# Editing a nanobody against dihydroneopterin triphosphate diphosphatase

The target is dihydroneopterin triphosphate diphosphatase, an enzyme from Betaproteobacteria, and the binder is a nanobody of 116 residues.

Target sequence: MPTNSTQDVTNTADCNAQTRPAKPYKIPRSAMIVIYNETLEVLLIERADRPGYWQSVTGSQDEGESLLDTATREVMEETGIDVRQHVLTDWQTENVYEIYPIWRYRYAPGVTHNTEHVFGLKVRGRVPVILSAREHLQHVWLPLEKAAPLCFSPTNRDAIFSLPERNQ

Starting nanobody: EVQLVESGGGLVQAGGSLRLSCAASGSSFPIKVMGWYRQAPGKQRVVVASIFSDGSLYYSNSVKGRFTISRDNAKNTVYLQMNSLKPEDTAVYYCWLLTMSLNSYWGQGTQVTVSS

Predicted structure:
């Protein structure tokens, strides 16, 4: 998250916070998890900060996590789906983006790009979804041909369009 | 109601070319994307290529570099130029249109057969 969610002050009485802890650097690796079922219906979730913007589950790696751990955690946090009850597959696909200069300071020196790994989570039918209300407004299950075009991100569209090749 | 009429399918030798056309007619709903799917016998129908209203394009990996999708906005017609055809391209090709309100429309399909 690029937000400065904690203030630079570690104590409300101390306004001179030059010794305050710096925020830890973001890890420039993230997961995108396409959640789908046997009939190629795809779960999309609507961003709370950008209404009308639909996506698959995504999220940045936390320190100490494998990408598999990141994918498992993000799916649970954003949808309430327990990955262990379903089939999570690493699609071995990476989407590399240059980090905008204005956000570069959030990453360790020398880091210029973020890498997004793509996973697929195959579930049966339309499993129950419990959203994090702070992050997402609503969810929808759509057939592949409607889901891909609804996504705002081209890499999300590409991942969803690839499902028939991957589900063979 | 939107109607899609495909044309341009047929039998062609490997290495050859075909050009598919799909004309959309009917009520004028804003179009989000038009494109082509194909279905080989015994297989799932899969996307081949699509062109979004903002001009962005998608091609499946199996056709990238050989197929080109284009659109004539004045005629509400989408085209698929298929070059360097292979026997693996043999399928029924369906024109597809999705509106901004997510209403999906399909053509009846046109057979493409590529002989070795």
């Amino acid at each position: 998250m690029p937000t400065n969610s904690t203030q630079d002050v570690t104590n409300t009485a101390d306004c001179n916070a030059q010794t305050r802890p710096a925020k830890p650097y973001k890890i420039p690796r993230s997961a995108m998890i396409v959640i789908y079922n046997e009939t190629l219906e795809v779960l999309l979730i609507e961003r709370a900060d950008r209404p009308g913007y639909w996506q698959s589950v995504t999220g940045s790696q936390d320190e100490g996590e494998s990408l598999l751990d990141t994918a498992t955690r993000e799916v649970m946090e954003e949808t309430g789906i327990d990955v262990r009850q379903h089939v999570l597959t690493d699609w071995q696909t990476e989407n590399v983006y240059e980090i905008y200069p204005i956000w570069r300071y959030r990453y360790a020196p020398g880091v210029t790009h973020n890498t997004e790994h793509v996973f697929g989570l195959k579930v049966r039918g339309r499993v129950p979804v419990i959203l994090s209300a702070r992050e997402h407004l609503q969810h929808v299950w759509l057939p592949l041909e409607k889901a891909a075009p609804l996504c705002f991100s081209p890499t999300n569209r590409d991942a969803i369009f690839s499902l028939p090749e991957r589900n063979q | 109601e939107v109607q899609l009429v495909e044309s341009g399918g047929g039998l062609v030798q490997a290495g050859g070319s075909l050009r598919l056309s799909c004309a959309a007619s009917g009520s004028s709903f804003p179009i989000k994307v038009m494109g082509w799917y194909r279905q080989a016998p015994g297989k799932q129908r899969v996307v081949v290529a699509s062109i979004f209203s903002d001009g962005s394009l998608y091609y499946s990996n199996s056709v990238k570099g050989r197929f080109t999708i284009s659109r004539d906005n004045a005629k509400n017609t989408v085209y698929l130029q298929m070059n360097s055809l292979k026997p693996e391209d043999t399928a029924v090709y369906y024109c597809w249109l999705l509106t901004m309100s997510l209403n999906s429309y399909w053509g009846q399909g046109t057979q493409v057969t590529v002989s070795s």

The site is a largely helical patch near the target's C-terminus, where the nonpolar P149, P154, F161 and P164 lie among the charged E145, K146, R157 and D158. The starting nanobody covers it with all three CDR loops and part of its framework. Residues are numbered sequentially along each chain, not by an antibody scheme.

Every structure and outcome here is computed, and nothing is measured at the bench. Each mutant is built on the baseline, the best design so far, and compared with it. Edits always refer to the nanobody.

## V33M+F52Q

The V33M+F52Q mutant trails the baseline by a wide margin in predicted binding. In CDR1, methionine keeps V33's contact with the target's P149 and also reaches F161. In CDR2, F52 lies against the target's P149, R157 and F161, whereas glutamine offers only a hydrogen bond to the P149 backbone. That is probably poor compensation for a lost hydrophobic contact. Neither edit is kept.

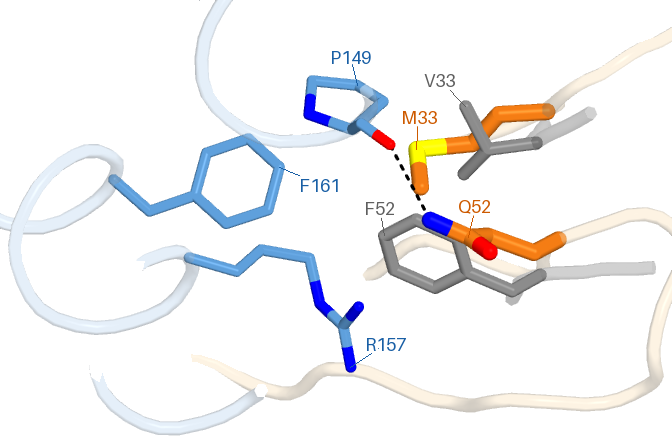
F52Q and V33M beside the target's P149, R157 and F161, with old side chains in gray, new ones in orange and target residues in blue. The close-ups each come from a single predicted structure, whose polar contacts are dashed; the discussion ignores those that don't recur across predictions.

## Y58L+L102M

Y58L+L102M is a predicted setback for binding. Leucine at CDR2 position 58 preserves the tyrosine's contacts with the target's D158 and F161 and adds R157. In CDR3, M102 retains a backbone hydrogen bond to the target's K146, but its side chain rests on K146 where leucine rested on L150. Giving up that nonpolar partner may matter, though the contacts offer no clear explanation. The baseline stands.

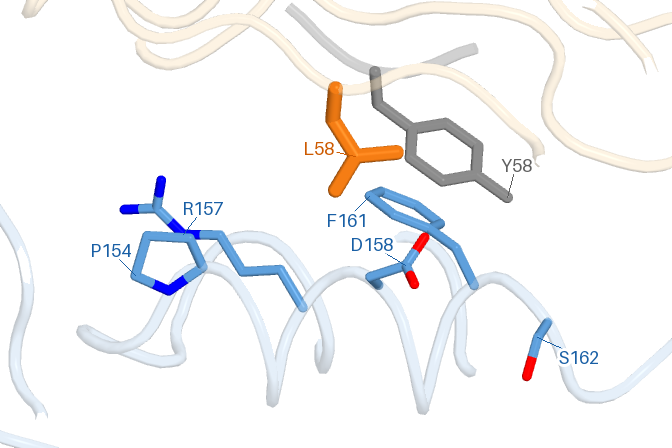
Y58L near the target's P154, R157, D158, F161 and S162.

## Y58L+L98N+S104R

Carrying Y58L+L98N+S104R, the binder is severely impaired in predicted binding, and its position on the target becomes uncertain. In the baseline, CDR3's L98 sits against the target's K146 and P149, while S104 grazes E145 and K146. Asparagine puts a polar group into a nonpolar contact, and arginine brings bulk and positive charge near a lysine. Either could add to any cost of Y58L, and all three are dropped.

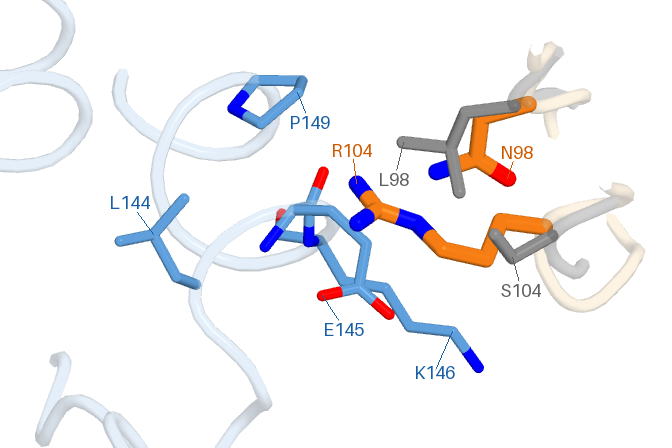
L98N and S104R overlaid on the baseline pose, with the target's L144, E145, K146 and P149.

## F52Y+L98I

Next to the baseline, F52Y+L98I is predicted to bind far worse. No reliable pose emerges, although both edits look conservative. Tyrosine adds a hydroxyl to the ring lying among the target's P149, R157 and F161, and isoleucine moves the branch of L98 closer to the backbone. One or both positions may be particular about shape, so F52 and L98 stay.

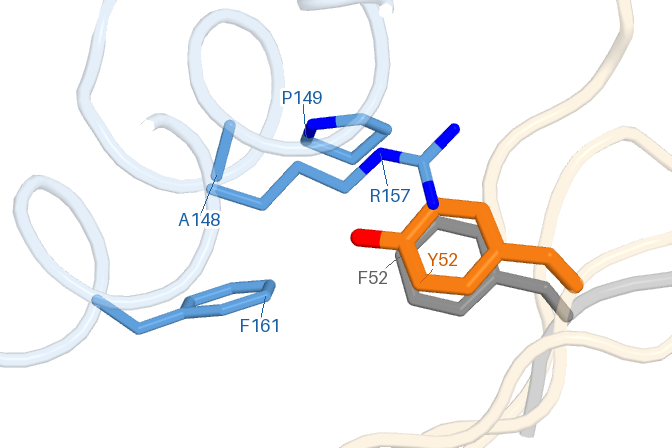
F52Y with the target's A148, P149, R157 and F161.

## K32N+V33P

The predicted grip of K32N+V33P neither tightens nor loosens appreciably. In CDR1, asparagine loses the lysine's contact with the target's P149, while proline maintains the one valine made. The nanobody's framework residue Y37 also comes to rest against the target's E145. These changes may offset each other, and with no gain the baseline is retained.

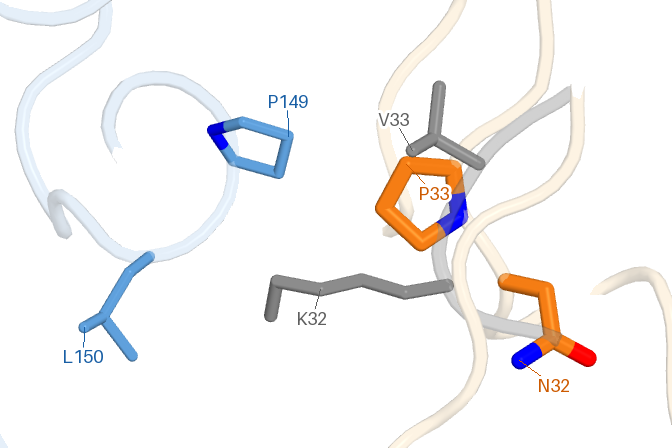
V33P and K32N next to the target's P149 and L150.

## S56Y+Y58G

With S56Y+Y58G, the complex is predicted to form more readily. In CDR2, S56 only brushes the target's R157, but tyrosine reaches P154 and hydrogen-bonds to D158. Glycine at 58, meanwhile, gives up the old ring's contacts with D158 and F161.

Tyrosine suits this spot, offering a flat face for a proline and a hydroxyl for an acid. Its new contacts plausibly outweigh those lost at 58, and the pair becomes the baseline.

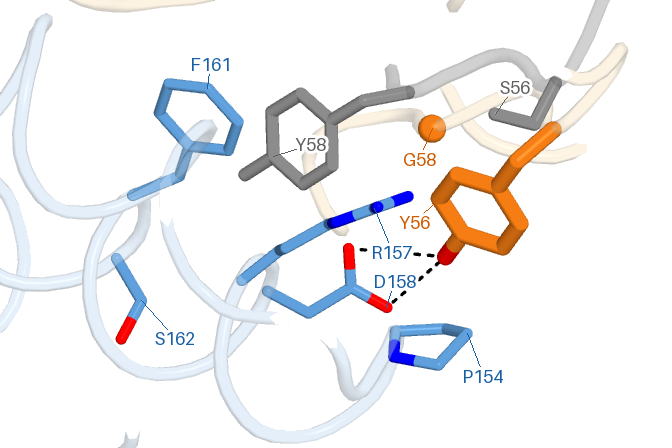
S56Y and Y58G with the target's P154, R157, D158, F161 and S162.

## K32R+S104L

Predicted binding by K32R+S104L surpasses that of the baseline. Arginine leans on the target's P149 as lysine did, and leucine at 104 skims E145 and K146 as serine did. The target's E145 exchanges partners, losing the nanobody's W96 and gaining Y37. These small changes do not readily explain the improvement, but both edits are carried forward.

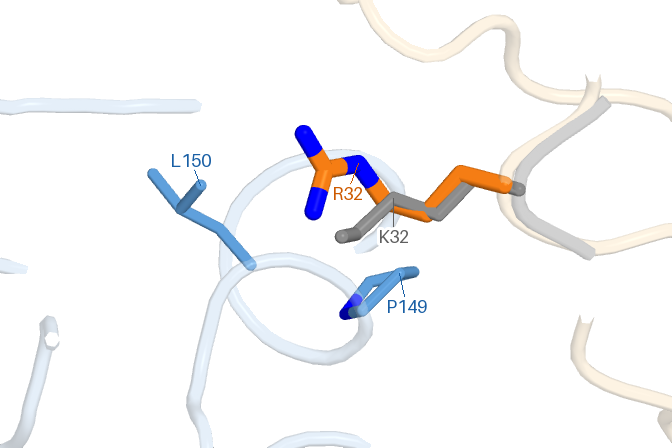
K32R beside the target's P149 and L150.

## S50G+L104Q

S50G+L104Q is a major setback for predicted binding. Glycine removes the light touch of CDR2's S50 on the target's F161, and glutamine stays at the fringe of E145 and K146. The whole nanobody shifts, and its framework residue W106 loses contact with E145. Glycine might loosen the strand leading into CDR2, or the polar glutamine might fit less well than leucine. Both are discarded.

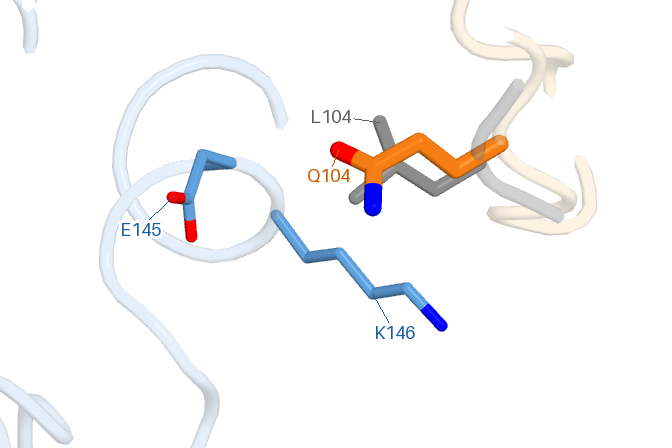
L104Q near the target's E145 and K146.

## R32L+Y56S+G58Y

Carrying R32L+Y56S+G58Y, the binder is greatly impaired in predicted binding, with no dependable placement on the target. The CDR2 edits restore the starting residues and remove the ring that meets the target's P154. Since the starting design docks with that same CDR2, suspicion also falls on leucine replacing arginine beside the target's P149. The baseline is unchanged.

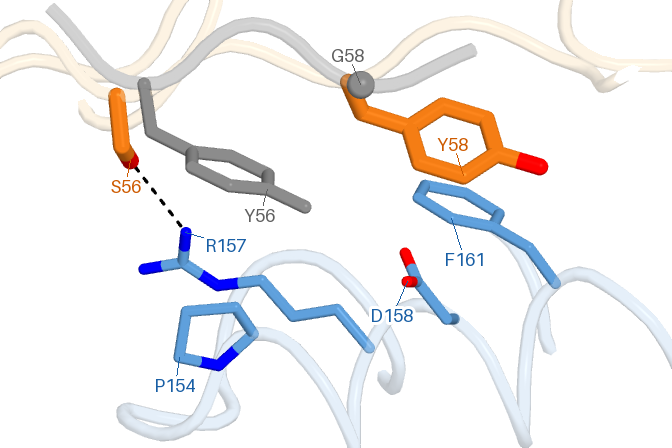
Y56S and G58Y with the target's P154, R157, D158 and F161.

## V33A+Y56I

The V33A+Y56I mutant is expected to bind worse than the baseline. Alanine still touches the target's P149, and isoleucine still touches P154. However, both are smaller than the residues they replace, and isoleucine has no hydroxyl to offer the target's D158. Thinner coverage of the same partners may account for the decline, and neither edit stays.

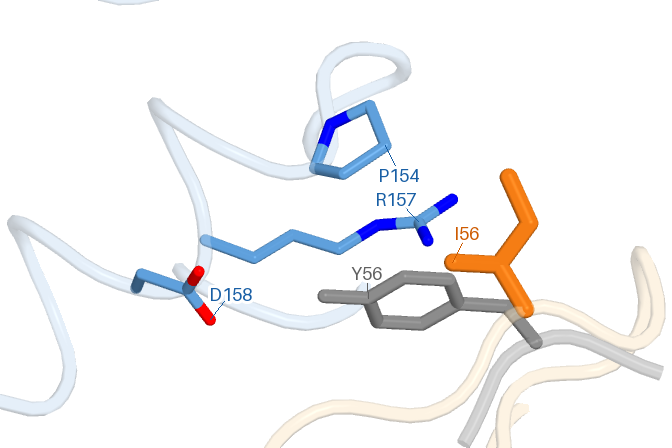
Y56I among the target's P154, R157 and D158.

## R32Y+Y56L

The predicted grip of R32Y+Y56L loosens sharply, leaving no trustworthy pose. A rigid ring replaces the flexible, charged arginine by the target's P149, and leucine replaces the ring by P154. Hydrophobic character alone seems insufficient for this pair of positions, and the baseline keeps R32 and Y56.

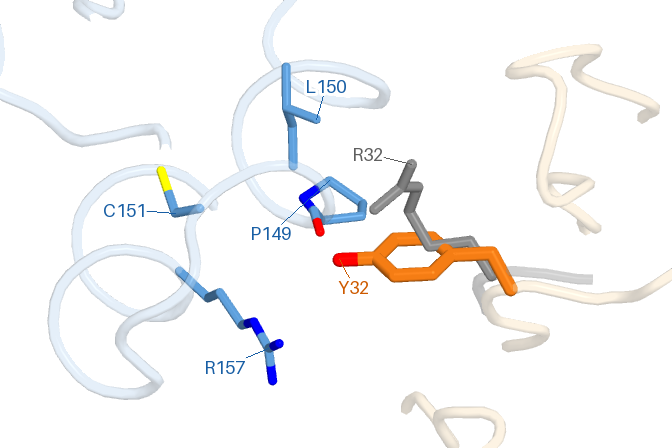
R32Y superimposed on the baseline pose, with the target's P149, L150, C151 and R157.

## Y56W+L98F

With Y56W+L98F, the complex is predicted to form far less readily, and its geometry is uncertain. Both edits enlarge a contacting side chain, one facing the target's P154 and the other K146 and P149. Crowding is a reasonable guess, and tryptophan also lacks tyrosine's hydroxyl. The pair is rejected.

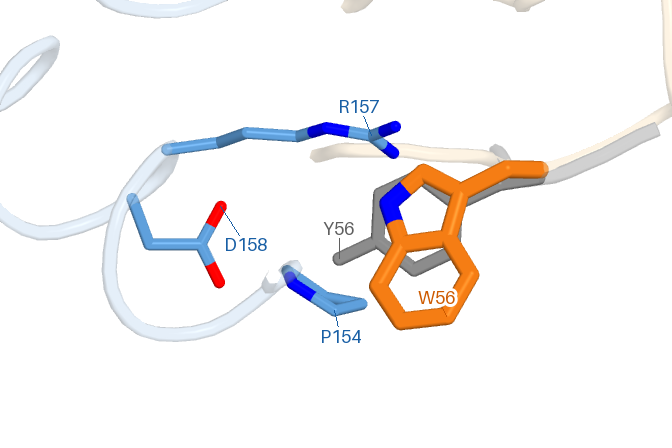
Y56W placed in the baseline pose, near the target's P154, R157 and D158.

## R32W+V33G+Y56N

Predicted binding by R32W+V33G+Y56N falls far behind the baseline, with no convincing docked arrangement. Both CDR1 residues that meet the target's P149 change, one becoming bulky and the other losing its side chain. Asparagine also removes the ring from P154. Disturbing the contacts at both prolines may be too much, and none of the edits survives.

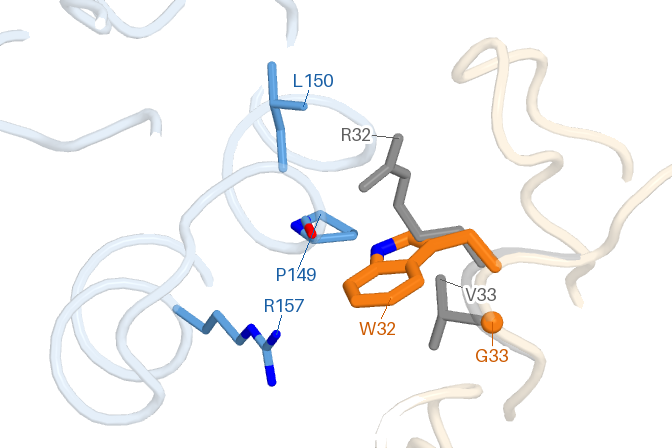
R32W and V33G overlaid on the baseline pose, with the target's P149, L150 and R157.

## S28N+P30T+F52I

S28N+P30T+F52I is a large predicted setback, and the nanobody's placement is unresolved. CDR1's S28 and P30 make no lasting contact with the target, though replacing a proline could alter the loop. F52 does touch the target's P149 and R157, and isoleucine, branching close to the backbone, may fit there poorly. The baseline holds.

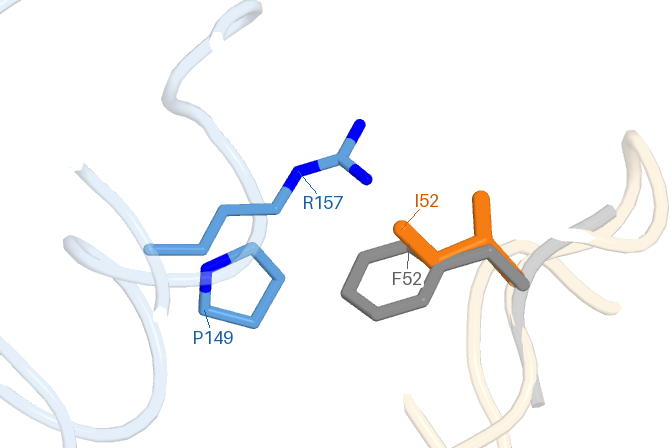
F52I shown in the baseline pose, beside the target's P149 and R157.

## F52L+S53D+G58Y

Carrying F52L+S53D+G58Y, the binder is improved in predicted binding. Leucine at 52 keeps the target's P149 and R157 and adds F161, so an aromatic ring is not essential here. Tyrosine returns to 58, now alongside Y56, and covers the target's D158, F161 and S162. D53, like the serine before it, makes no steady contact.

Elsewhere, the nanobody's R32 gains a hydrogen bond to the P149 backbone, though it also nears the like-charged R157. Its Y37 gains a hydrogen bond to E145, while W96 and L98 lose touch with P149. Fuller coverage around F161 is a plausible source of the gain, but no edit can be credited alone. All three enter the baseline.

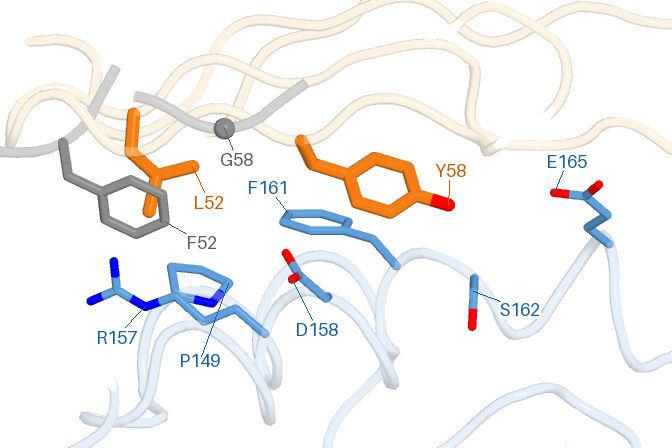
F52L and G58Y with the target's P149, R157, D158, F161, S162 and E165.

## Y58K+L98P

Next to the baseline, Y58K+L98P is predicted to bind much worse and lacks a credible pose. Lysine might pair with the target's D158, but it takes away the ring covering F161 and S162. Proline removes the leucine from the target's K146 and constrains the CDR3 backbone. Since glycine was tolerated at 58, losing the ring is unlikely to be the whole story. Neither edit is adopted.

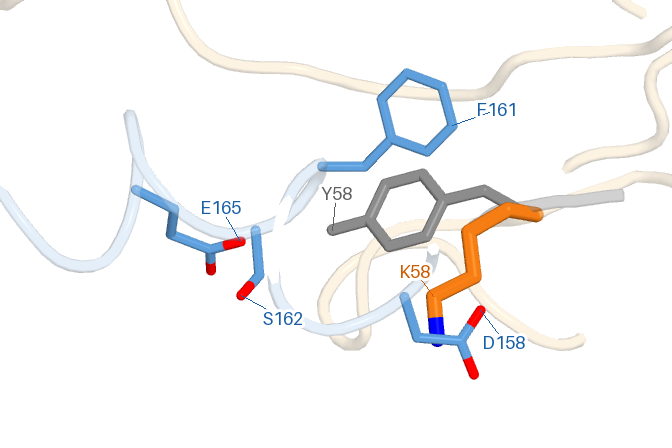
Y58K superimposed on the baseline pose, near the target's D158, F161, S162 and E165.

## L57D+L98F

The modelled grip of L57D+L98F loosens greatly, and its pose is again uncertain. CDR2's L57 just grazes the target's D158, so aspartate could bring two negative charges together. Phenylalanine adds bulk against the target's K146 and has already appeared in another mutant that fared badly. The baseline remains.

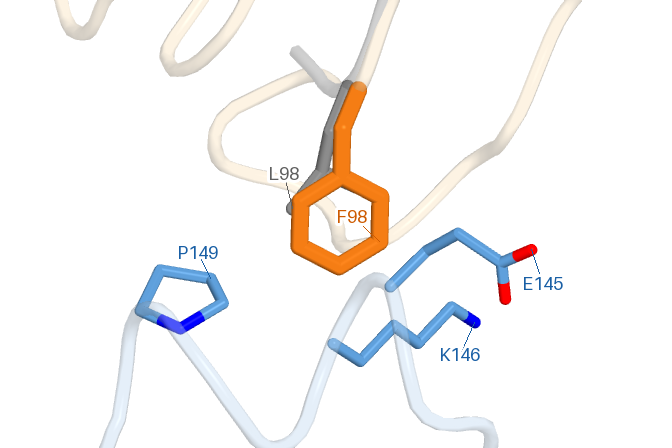
L98F overlaid on the baseline pose, with the target's E145, K146 and P149.

## The final design

The best design is the baseline set by F52L+S53D+G58Y. It differs from the start by K32R+F52L+S53D+S56Y+S104L, with position 58 back at its original tyrosine. It is predicted to bind far better than the starting nanobody, and its interface is modelled with confidence.

Final nanobody: EVQLVESGGGLVQAGGSLRLSCAASGSSFPIRVMGWYRQAPGKQRVVVASILDDGYLYYSNSVKGRFTISRDNAKNTVYLQMNSLKPEDTAVYYCWLLTMSLNLYWGQGTQVTVSS

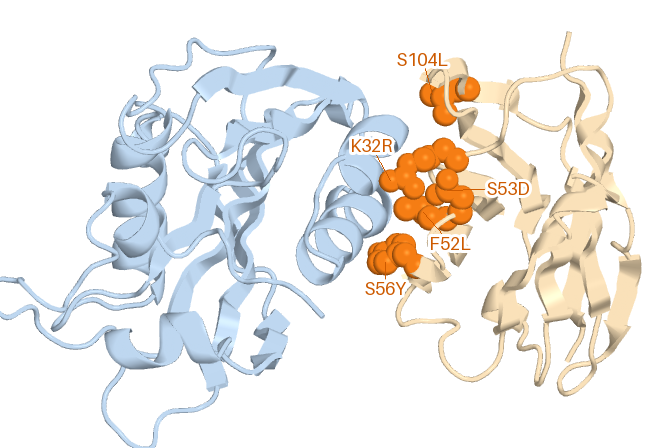
The final complex, with the target in pale blue, the nanobody in pale orange and side chains that differ from the start as orange spheres.

## What this target wants

The predictions favor a nonpolar cover over the target's P149 and F161, edged with polar contacts. CDR2 supplies much of it. Leucine at 52, or phenylalanine in earlier baselines, spans P149, R157 and F161. Tyrosine at 56 lies across P154, R157 and F161 and hydrogen-bonds to both the backbone and side chain of D158. Tyrosine at 58 extends the cover to S162, although it can be spared when Y56 is present. The nanobody's D54 adds a salt bridge to R157.

In CDR1, the favored pair is a long, hydrogen-bonding arginine at 32 and a compact valine at 33, both against the target's P149. In CDR3, leucines at 98 and 104 rest on K146, the backbone of L102 hydrogen-bonds to it, and W96 meets E145 and F161. The framework contributes too, with Y37 bonding to E145, V46 and V47 covering P164, and the backbone of Q44 bonding to Q168.

The predictions argue against replacing L98 or Y56, since every mutant that does so fares worse. They also disfavor glutamine, tyrosine or isoleucine at 52, bulky hydrophobic residues at 32, glycine at 50 and aspartate at 57. Each of these edits arrives with others, so the warnings come from combinations and do not establish the effect of any single residue.